A nanobody against a bacterial maltose acetyltransferase domain

The nanobody covered a patch of a bacterial maltose acetyltransferase domain-containing protein where the end of a helix runs into a glycine-rich loop. Beside that loop lay aspartates and a group of tyrosines on and near short strands, so the surface offered exposed backbone, negative charge and aromatic rings. All structures and outcomes here came from a structure prediction model, and real binding may differ.

Target sequence: MDRQSMLHSQKIYFCTDEELAKQQMQCLEILYDYNQTRPSEGEKRGEILQRLLGAVGDNCYLEPPLRANWGRHTYLGDNVYANFNLTLVDDTYIYIGNSVMIGPNVTIATAGHPIEPALCRE

Starting nanobody: QVQLQESGGGLVQAGGSLRLSCATSTHLSSIMNVAWFRQAPGKEREFVAVLIIPIDVADYANSVKNRFTISRDNAKNTVYLQMNSLKPEDTAVYYCAALTRNILSTRDSSYDNWGQGTQVTVSS

A model of the two together, with the target as the first chain:
Amino acid sequence: MDRQSMLHSQKIYFCTDEELAKQQMQCLEILYDYNQTRPSEGEKRGEILQRLLGAVGDNCYLEPPLRANWGRHTYLGDNVYANFNLTLVDDTYIYIGNSVMIGPNVTIATAGHPIEPALCRE
Amino acid sequence: QVQLQESGGGLVQAGGSLRLSCATSTHLSSIMNVAWFRQAPGKEREFVAVLIIPIDVADYANSVKNRFTISRDNAKNTVYLQMNSLKPEDTAVYYCAALTRNILSTRDSSYDNWGQGTQVTVSS
Repeated sequence: MDRQSMLHSQKIYFCTDEELAKQQMQCLEILYDYNQTRPSEGEKRGEILQRLLGAVGDNCYLEPPLRANWGRHTYLGDNVYANFNLTLVDDTYIYIGNSVMIGPNVTIATAGHPIEPALCRE
Repeated sequence: QVQLQESGGGLVQAGGSLRLSCATSTHLSSIMNVAWFRQAPGKEREFVAVLIIPIDVADYANSVKNRFTISRDNAKNTVYLQMNSLKPEDTAVYYCAALTRNILSTRDSSYDNWGQGTQVTVSS
């Protein structure tokens, strides 16, 4: 019986530190691709944003460059616009509500530590 | 495919309260968000509230903010809409809808899982 089977019935199991670092690296790779998009590649940029964030509403636009240590812990409602250099320190969740406009060089940071030990969802 | 069933509608006097329920056929952990919409006679269906399940965060239309509260009971696979300080303008058929994909939306056209609706009537 493997370790996951022993620890898991209906519960989210705890990630190892190595698994968390791997997941974070995957997020940072997607972020890199986002920031490499050309201004004329709006459709591609939107598709990458959907992969990067936890969930995205309709008609969202974040002007590159985008900074984040995760991205996938951030959730956007509809019609969110952000100007240059939005920084997301999303160690826990960030929700940006509908019809929010964010000026340039805004940093949104969550307090300290991840919200819960059950962040691994396979 | 998530099946949804609303309940709890009825007739209530202005200023009163009602709680609507939306029972889901799957564990709530498999759902990205559950939203409530409403449609009054002769009007387009409009967004009321959404609960973003993974982060347990709610958002509301301005017309119901501070009067309505969305919540859940994981053990019962049910999302609730508590409606307080009801007004005649709140009279409508209320629908719950769900998305399992990583999409958030206030547009009814984005949702592909719907309940059949429950009537709420607020008399003056």

Residues are numbered sequentially along each chain, not by an antibody scheme. At the start, the binder's CDR2 covered the target's tyrosines: Ile52, Ile55 and Val57 lay against Tyr75, Tyr93 and Tyr95, and binder Asp59 hydrogen-bonded to target Tyr95. CDR3 followed the target's loop, with binder Asn102 and Leu104 pairing backbone to backbone with target Val56, and binder Ser105, Thr106 and Arg107 engaging target Asp58 and Asp78. From CDR1, Met32 rested on target Ala55. Each step edited the best design so far, called the parent, and was compared with it.

The first step, I52W/L104Y, made the nanobody much less likely to bind, by the model. In the parent, binder Ile52 had packed against target Tyr75 and Tyr95, while binder Leu104 had touched target Ala55 and paired with Val56. The variant could not be placed with confidence. Two bulky rings may have crowded a close fit, but their effects could not be separated. The parent was kept.

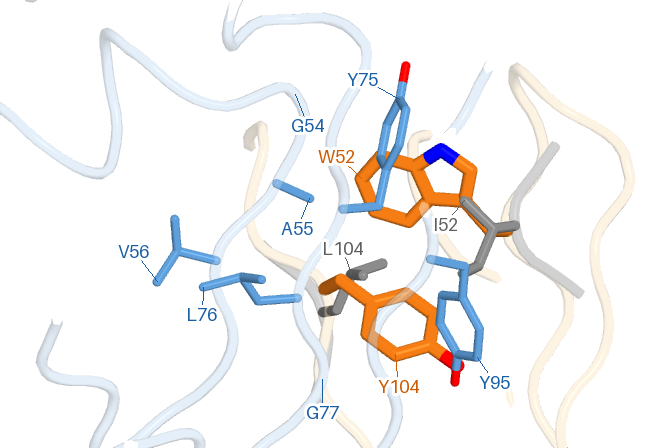
I52W/L104Y near target Ala55, Val56, Tyr75 and Tyr95, with old side chains in gray, new ones in orange and target residues in blue. Only one of the repeated predictions is pictured each time, with dashes for its possible hydrogen bonds; only those that persist from model to model count as bonds in the text.

With I103Y/L104I in CDR3, the model judged binding less likely. Binder Ile103 had only grazed the target, whereas the tyrosine lay against target Gly57 and Asp58 and hydrogen-bonded to the latter. Binder Ile104 touched target Ala55 and Tyr75 but lacked leucine's backbone pairing with Val56. Elsewhere, binder Pro54 reached target Tyr75, while binder Asp59 and Arg107 lost their packing on Tyr95 and Asp58. The new contacts apparently did not make up for those lost, and both edits were dropped.

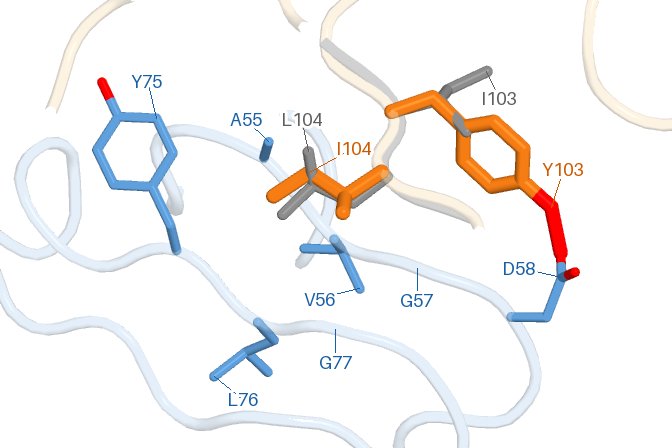
I103Y/L104I beside target Ala55, Val56, Gly57, Asp58 and Tyr75.

S110R gave a design that the model found more likely to bind. Serine at this CDR3 position had hardly reached target Asp58, but arginine packed against it and formed a salt bridge. A long, positively charged side chain suits an exposed carboxylate, and this one joined binder Arg107 at the same aspartate. The variant became the parent.

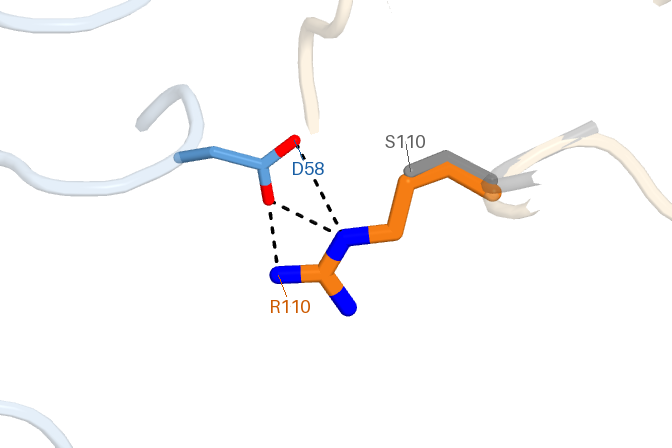
S110R and target Asp58.

The CDR1 pair S30N/M32N left the design far less likely to bind in the prediction. Binder Ser30 had made no lasting contact, while Met32 had been lying against target Ala55 and Tyr75. The model gave no reliable pose for the variant. Loss of the methionine's nonpolar contact was a possible cause, though this step alone could not show it. Neither edit was kept.

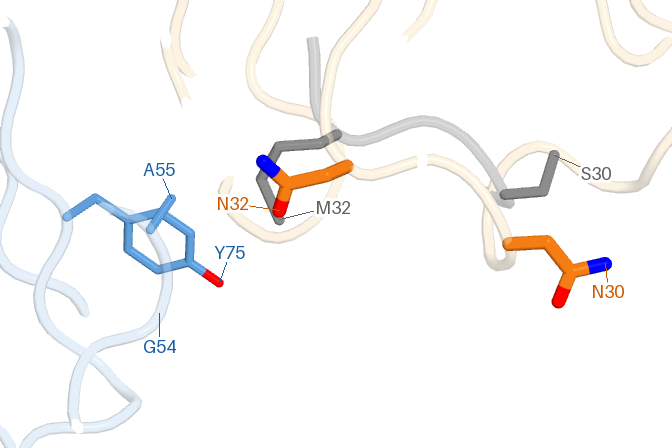
S30N/M32N near target Gly54, Ala55 and Tyr75.

M32N alone also made binding much less likely, by the model. Again there was no dependable pose, so the edit at binder position 30 was not needed for the drop. This particular parent seemed to rely on methionine covering target Ala55 and Tyr75, which a shorter, polar side chain would do poorly. The parent stayed as it was.

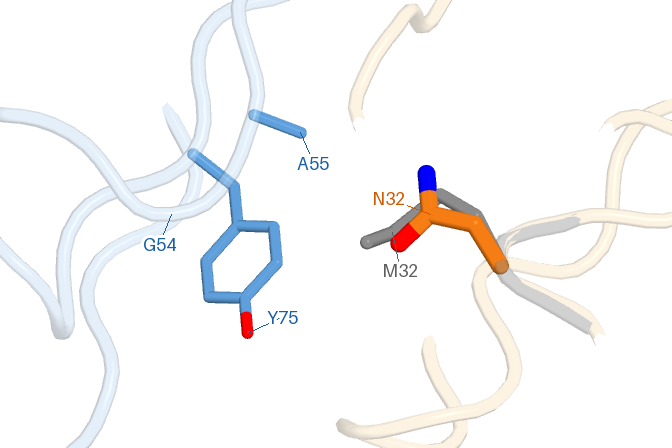
M32N laid onto the parent's pose, near target Gly54, Ala55 and Tyr75.

After Y111R, the model rated the nanobody far less likely to bind. Binder Tyr111, in CDR3, had no steady contact with the target, so lost contacts did not explain why the variant had no trustworthy pose. The ring may have supported the shape of CDR3 from within the nanobody. The edit was discarded.

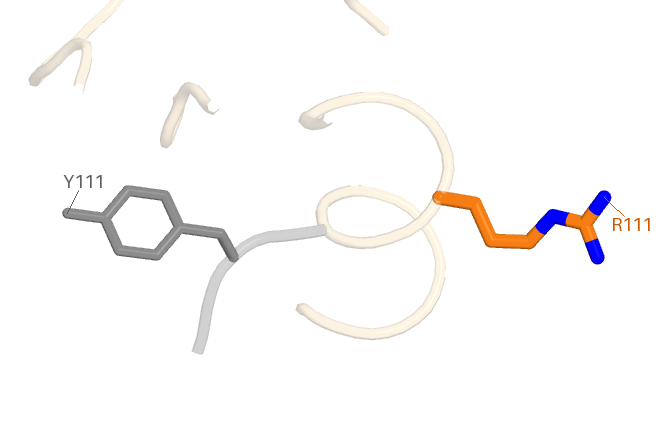
Y111R laid onto the parent's pose, with no target residue close enough to draw.

M32W/L104N produced a variant that was much less likely to bind, according to the model. Binder Met32 and Leu104 had both rested on target Ala55, with the methionine also touching Tyr75 and the leucine pairing with Val56. No convincing complex emerged. Tryptophan could have been too large, or asparagine too polar in place of leucine, and the step did not distinguish these possibilities. The parent was retained.

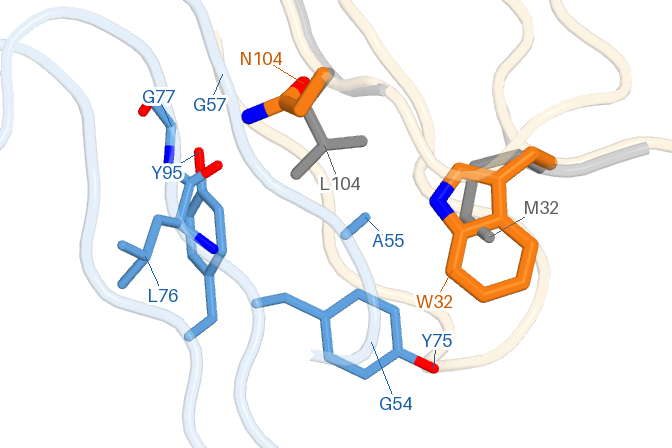
M32W/L104N laid onto the parent's pose, near target Gly54, Ala55, Gly57, Tyr75 and Tyr95.

D112E left the design about as likely to bind as before, by the model. Neither aspartate nor glutamate at this CDR3 position held a contact with the target. The edit preserved the charge and only lengthened the side chain by a methylene group, which fitted the lack of effect. It was not taken forward from this step.

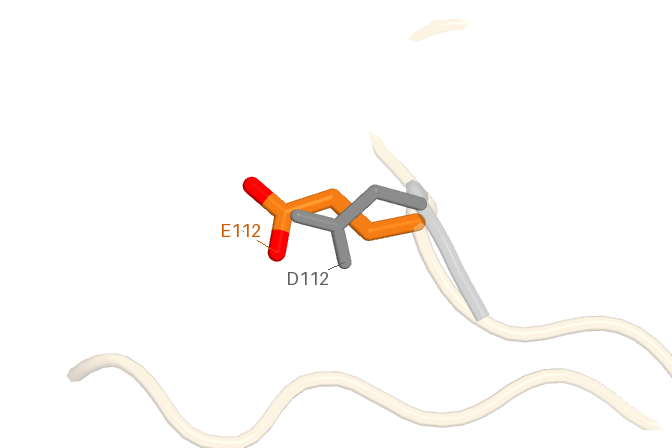
D112E, with no target residue near enough to be shown.

With S105H, binding became much less likely in the model's view. The small hydroxyl of binder Ser105 had hydrogen-bonded to target Asp58, and the histidine variant had no well-defined pose. Histidine can also donate a hydrogen bond, but its ring probably needed more room or a different geometry than this part of CDR3 allowed. Serine stayed.

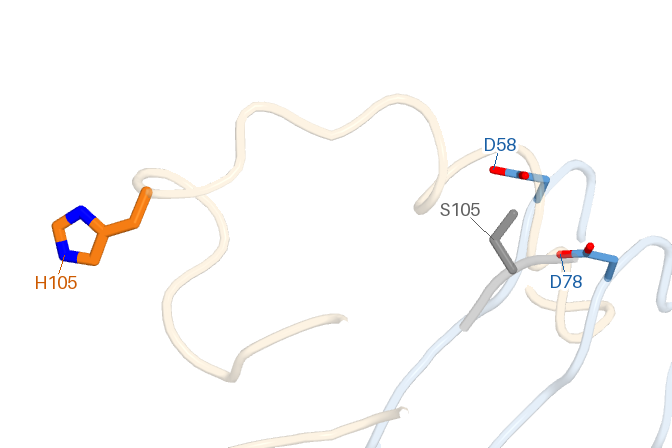
S105H laid onto the parent's pose, beside target Asp58 and Asp78.

N102A made the nanobody far less likely to bind, as modelled. Binder Asn102 had hydrogen-bonded to target Gln50, touched Ala55 and paired with the backbone of Val56. Alanine kept only the contact with Ala55. Although alanine has the same backbone atoms, the pairing disappeared, suggesting that the asparagine side chain helped hold this part of CDR3 in position. The edit was rejected.

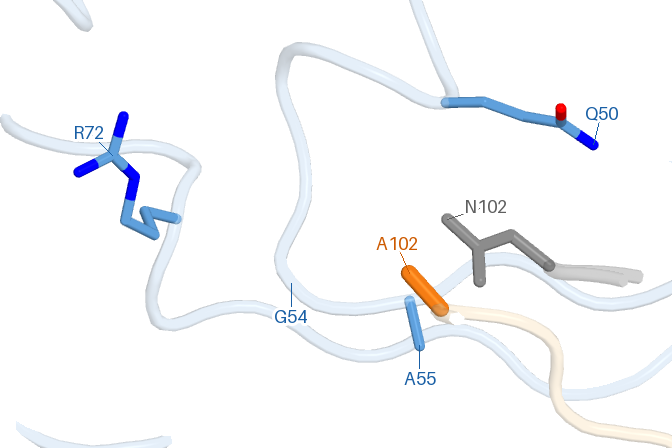
N102A near target Gln50, Gly54, Ala55 and Arg72.

The model scored I55Y/I103M as much less likely to bind. Binder Ile55 in CDR2 had sat against target Tyr75 and Tyr93, whereas binder Ile103 had merely brushed Gln50, Ala55 and Val56. The variant's placement was uncertain. Another ring among the target's tyrosines might have fitted badly, but the methionine could not be ruled out as a cause. Both isoleucines remained.

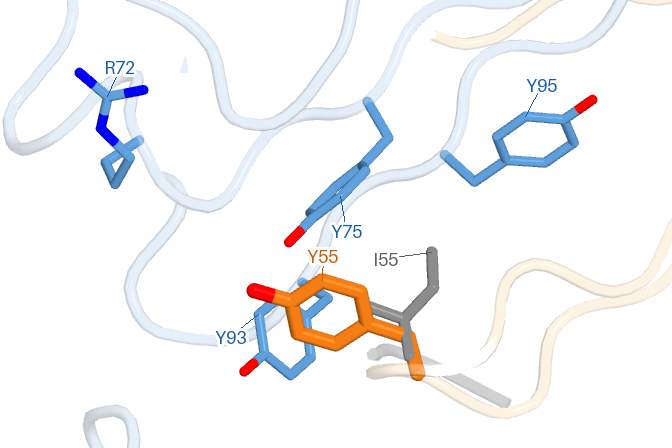
I55Y laid onto the parent's pose, near target Arg72, Tyr75, Tyr93 and Tyr95.

L99Q/D112E made the design more likely to bind, by the model. Neither CDR3 position was in steady contact with the target before or after, yet binder Leu104 gained a backbone hydrogen bond with target Gly57. Since D112E alone had made little difference, the gain pointed to Gln99, by itself or together with Glu112. The effect was presumably indirect, perhaps a change in how CDR3 sat along the target's loop. Both edits entered the parent.

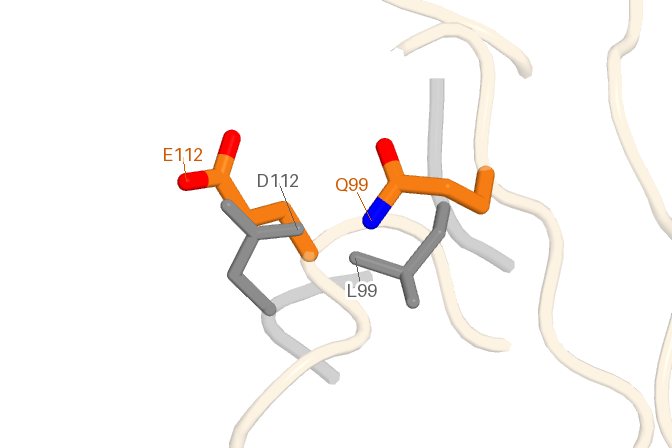
L99Q/D112E, with no target residue within drawing range.

M32N was then applied to this parent, and the model found the result more likely to bind. The methionine's packing on target Ala55 and Tyr75 gave way to a hydrogen bond from binder Asn32 to the backbone of target Gly54. Binder Asn102 left target Ala55 and gained a hydrogen bond to the backbone of Leu53, while binder Pro54 and Ile103 settled against target Tyr75 and Gln50, respectively.

The same edit had been very costly earlier, and the two parents differed only by L99Q/D112E. Those edits may have set CDR3 so that an amide could reach the exposed backbone and the methionine's packing could be spared. An edit's value evidently depended on the sequence around it. Asn32 was carried forward.

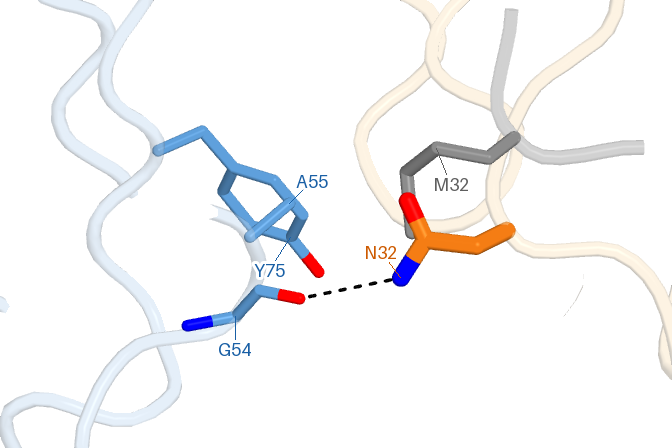
M32N beside target Gly54, Ala55 and Tyr75.

L104Y on its own left the nanobody much less likely to bind in the model. By now binder Leu104 paired with the backbone of target Val56 and Gly57 and packed against Tyr95. Tyrosine kept the Val56 bond but lost the other interactions, lying instead against target Gly57, Gly77 and Asp78. CDR2 contacts changed too: binder Asp59 left target Tyr95 for Asn98, binder Val57 lost target Tyr93, and binder Ile55 gained Tyr95. The ring seemed unable to occupy leucine's place without disturbing both loops, and leucine was kept.

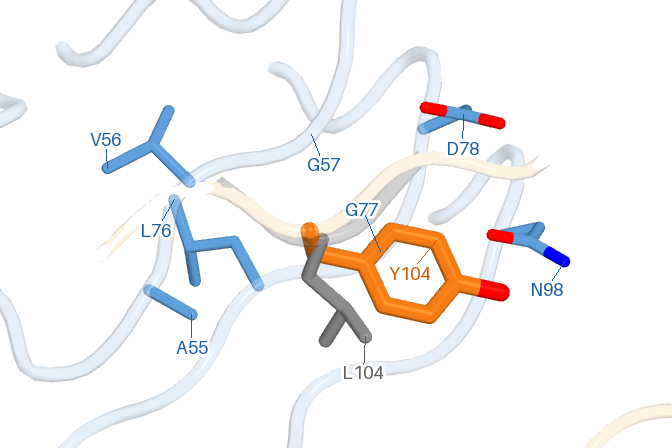
L104Y among target Val56, Gly57, Gly77, Asp78 and Asn98.

For N102S, the prediction was that binding was far less likely. Binder Asn102 had hydrogen-bonded to the backbone of target Gln50 and Leu53, packed on Gln50 and Gly54, and paired with Val56. Serine managed only a bond to the Gly54 backbone. Binder Asn32, Pro54 and Val57 also lost contacts with target Gly54, Tyr75 and Tyr93, respectively, although binder Arg107 gained packing on Asp58. As with alanine, the shorter side chain appeared unable to anchor CDR3 at the end of the helix. The parent was unchanged.

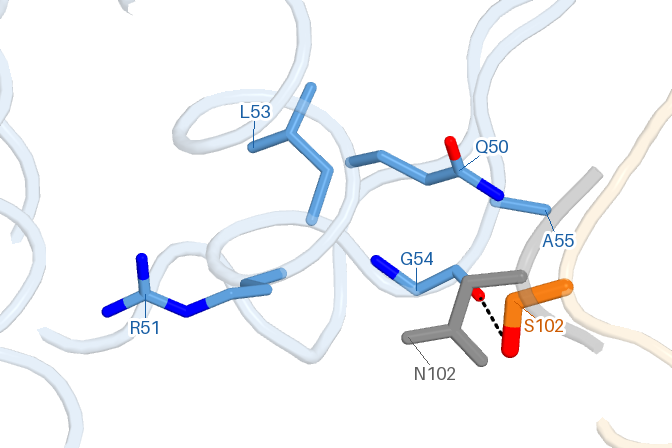
N102S near target Gln50, Arg51, Leu53, Gly54 and Ala55.

S105T was neither more nor less likely to bind to any clear degree, by the model. Threonine kept serine's hydrogen bond to target Asp58 and added one to Asp78, and binder Leu104 came against target Gly77. Meanwhile, binder Ile103 and Arg110 lost their packing on target Gln50 and Asp58. Gains and losses seemed to cancel, so a small hydroxyl-bearing residue of either kind served here. The parent kept its serine.

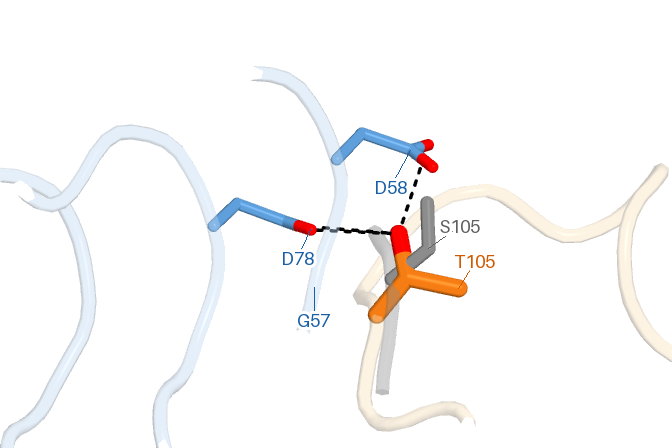
S105T with target Gly57, Asp58 and Asp78.

D59V/R110G made binding much less likely, according to the model. Binder Asp59 had packed on and hydrogen-bonded to target Tyr95, and binder Arg110 had formed a salt bridge with target Asp58. Neither new side chain could supply those polar bonds, and the variant could not be positioned reliably. Each edit may have contributed, and neither was kept.

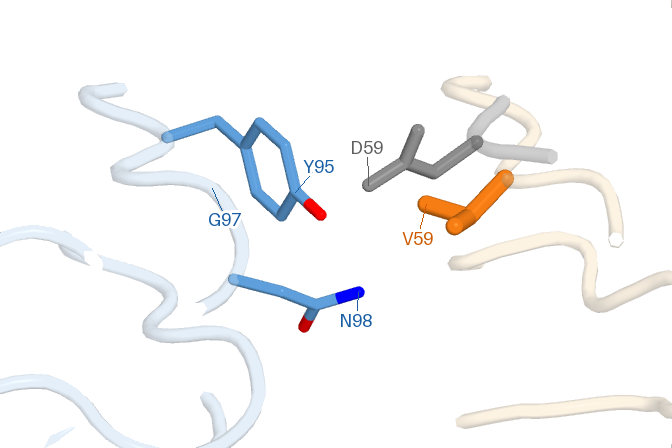
D59V near target Tyr95, Gly97 and Asn98.

The best design overall carried M32N/L99Q/S110R/D112E. By the model it was far more likely to bind than the starting nanobody, and its interface was predicted with confidence.

Final nanobody: QVQLQESGGGLVQAGGSLRLSCATSTHLSSINNVAWFRQAPGKEREFVAVLIIPIDVADYANSVKNRFTISRDNAKNTVYLQMNSLKPEDTAVYYCAAQTRNILSTRDSRYENWGQGTQVTVSS

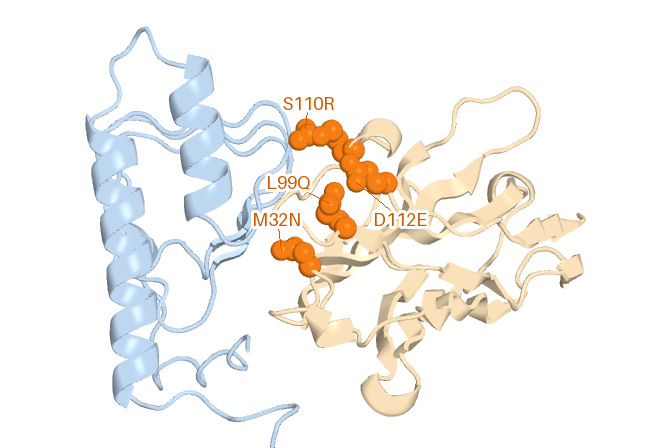
The final complex, with the target in pale blue, the binder in pale orange and side chains that differ from the start as orange spheres.

For this target, the predictions favored a CDR3 that followed the exposed backbone from Gln50 to Gly57. That meant asparagine at binder position 102, whose amide could reach the end of the helix, and leucine at 104, pairing with target Val56 and Gly57 while touching Tyr95. At the target's Asp58 and Asp78, the favored binder residues were serine or threonine at 105, threonine at 106 and arginines at 107 and 110. Over target Tyr75, Tyr93 and Tyr95, the best design retained the binder's aliphatic Ile52, Pro54, Ile55 and Val57, with Asp59 as a hydrogen-bond partner for Tyr95. Asparagine at binder position 32 was favored only once Gln99 and Glu112 were present.

The predictions argued against shortening binder Asn102, placing tyrosine at 104 or histidine at 105, and exchanging Tyr111 for arginine, even though it made no steady contact. Larger aromatics in CDR2 and removal of Asp59 and Arg110 also fared poorly, though these were tested only in paired edits. Overall, the model preferred compact side chains in the close-fitting centre, amides against exposed backbone and positive charge beside the target's Asp58.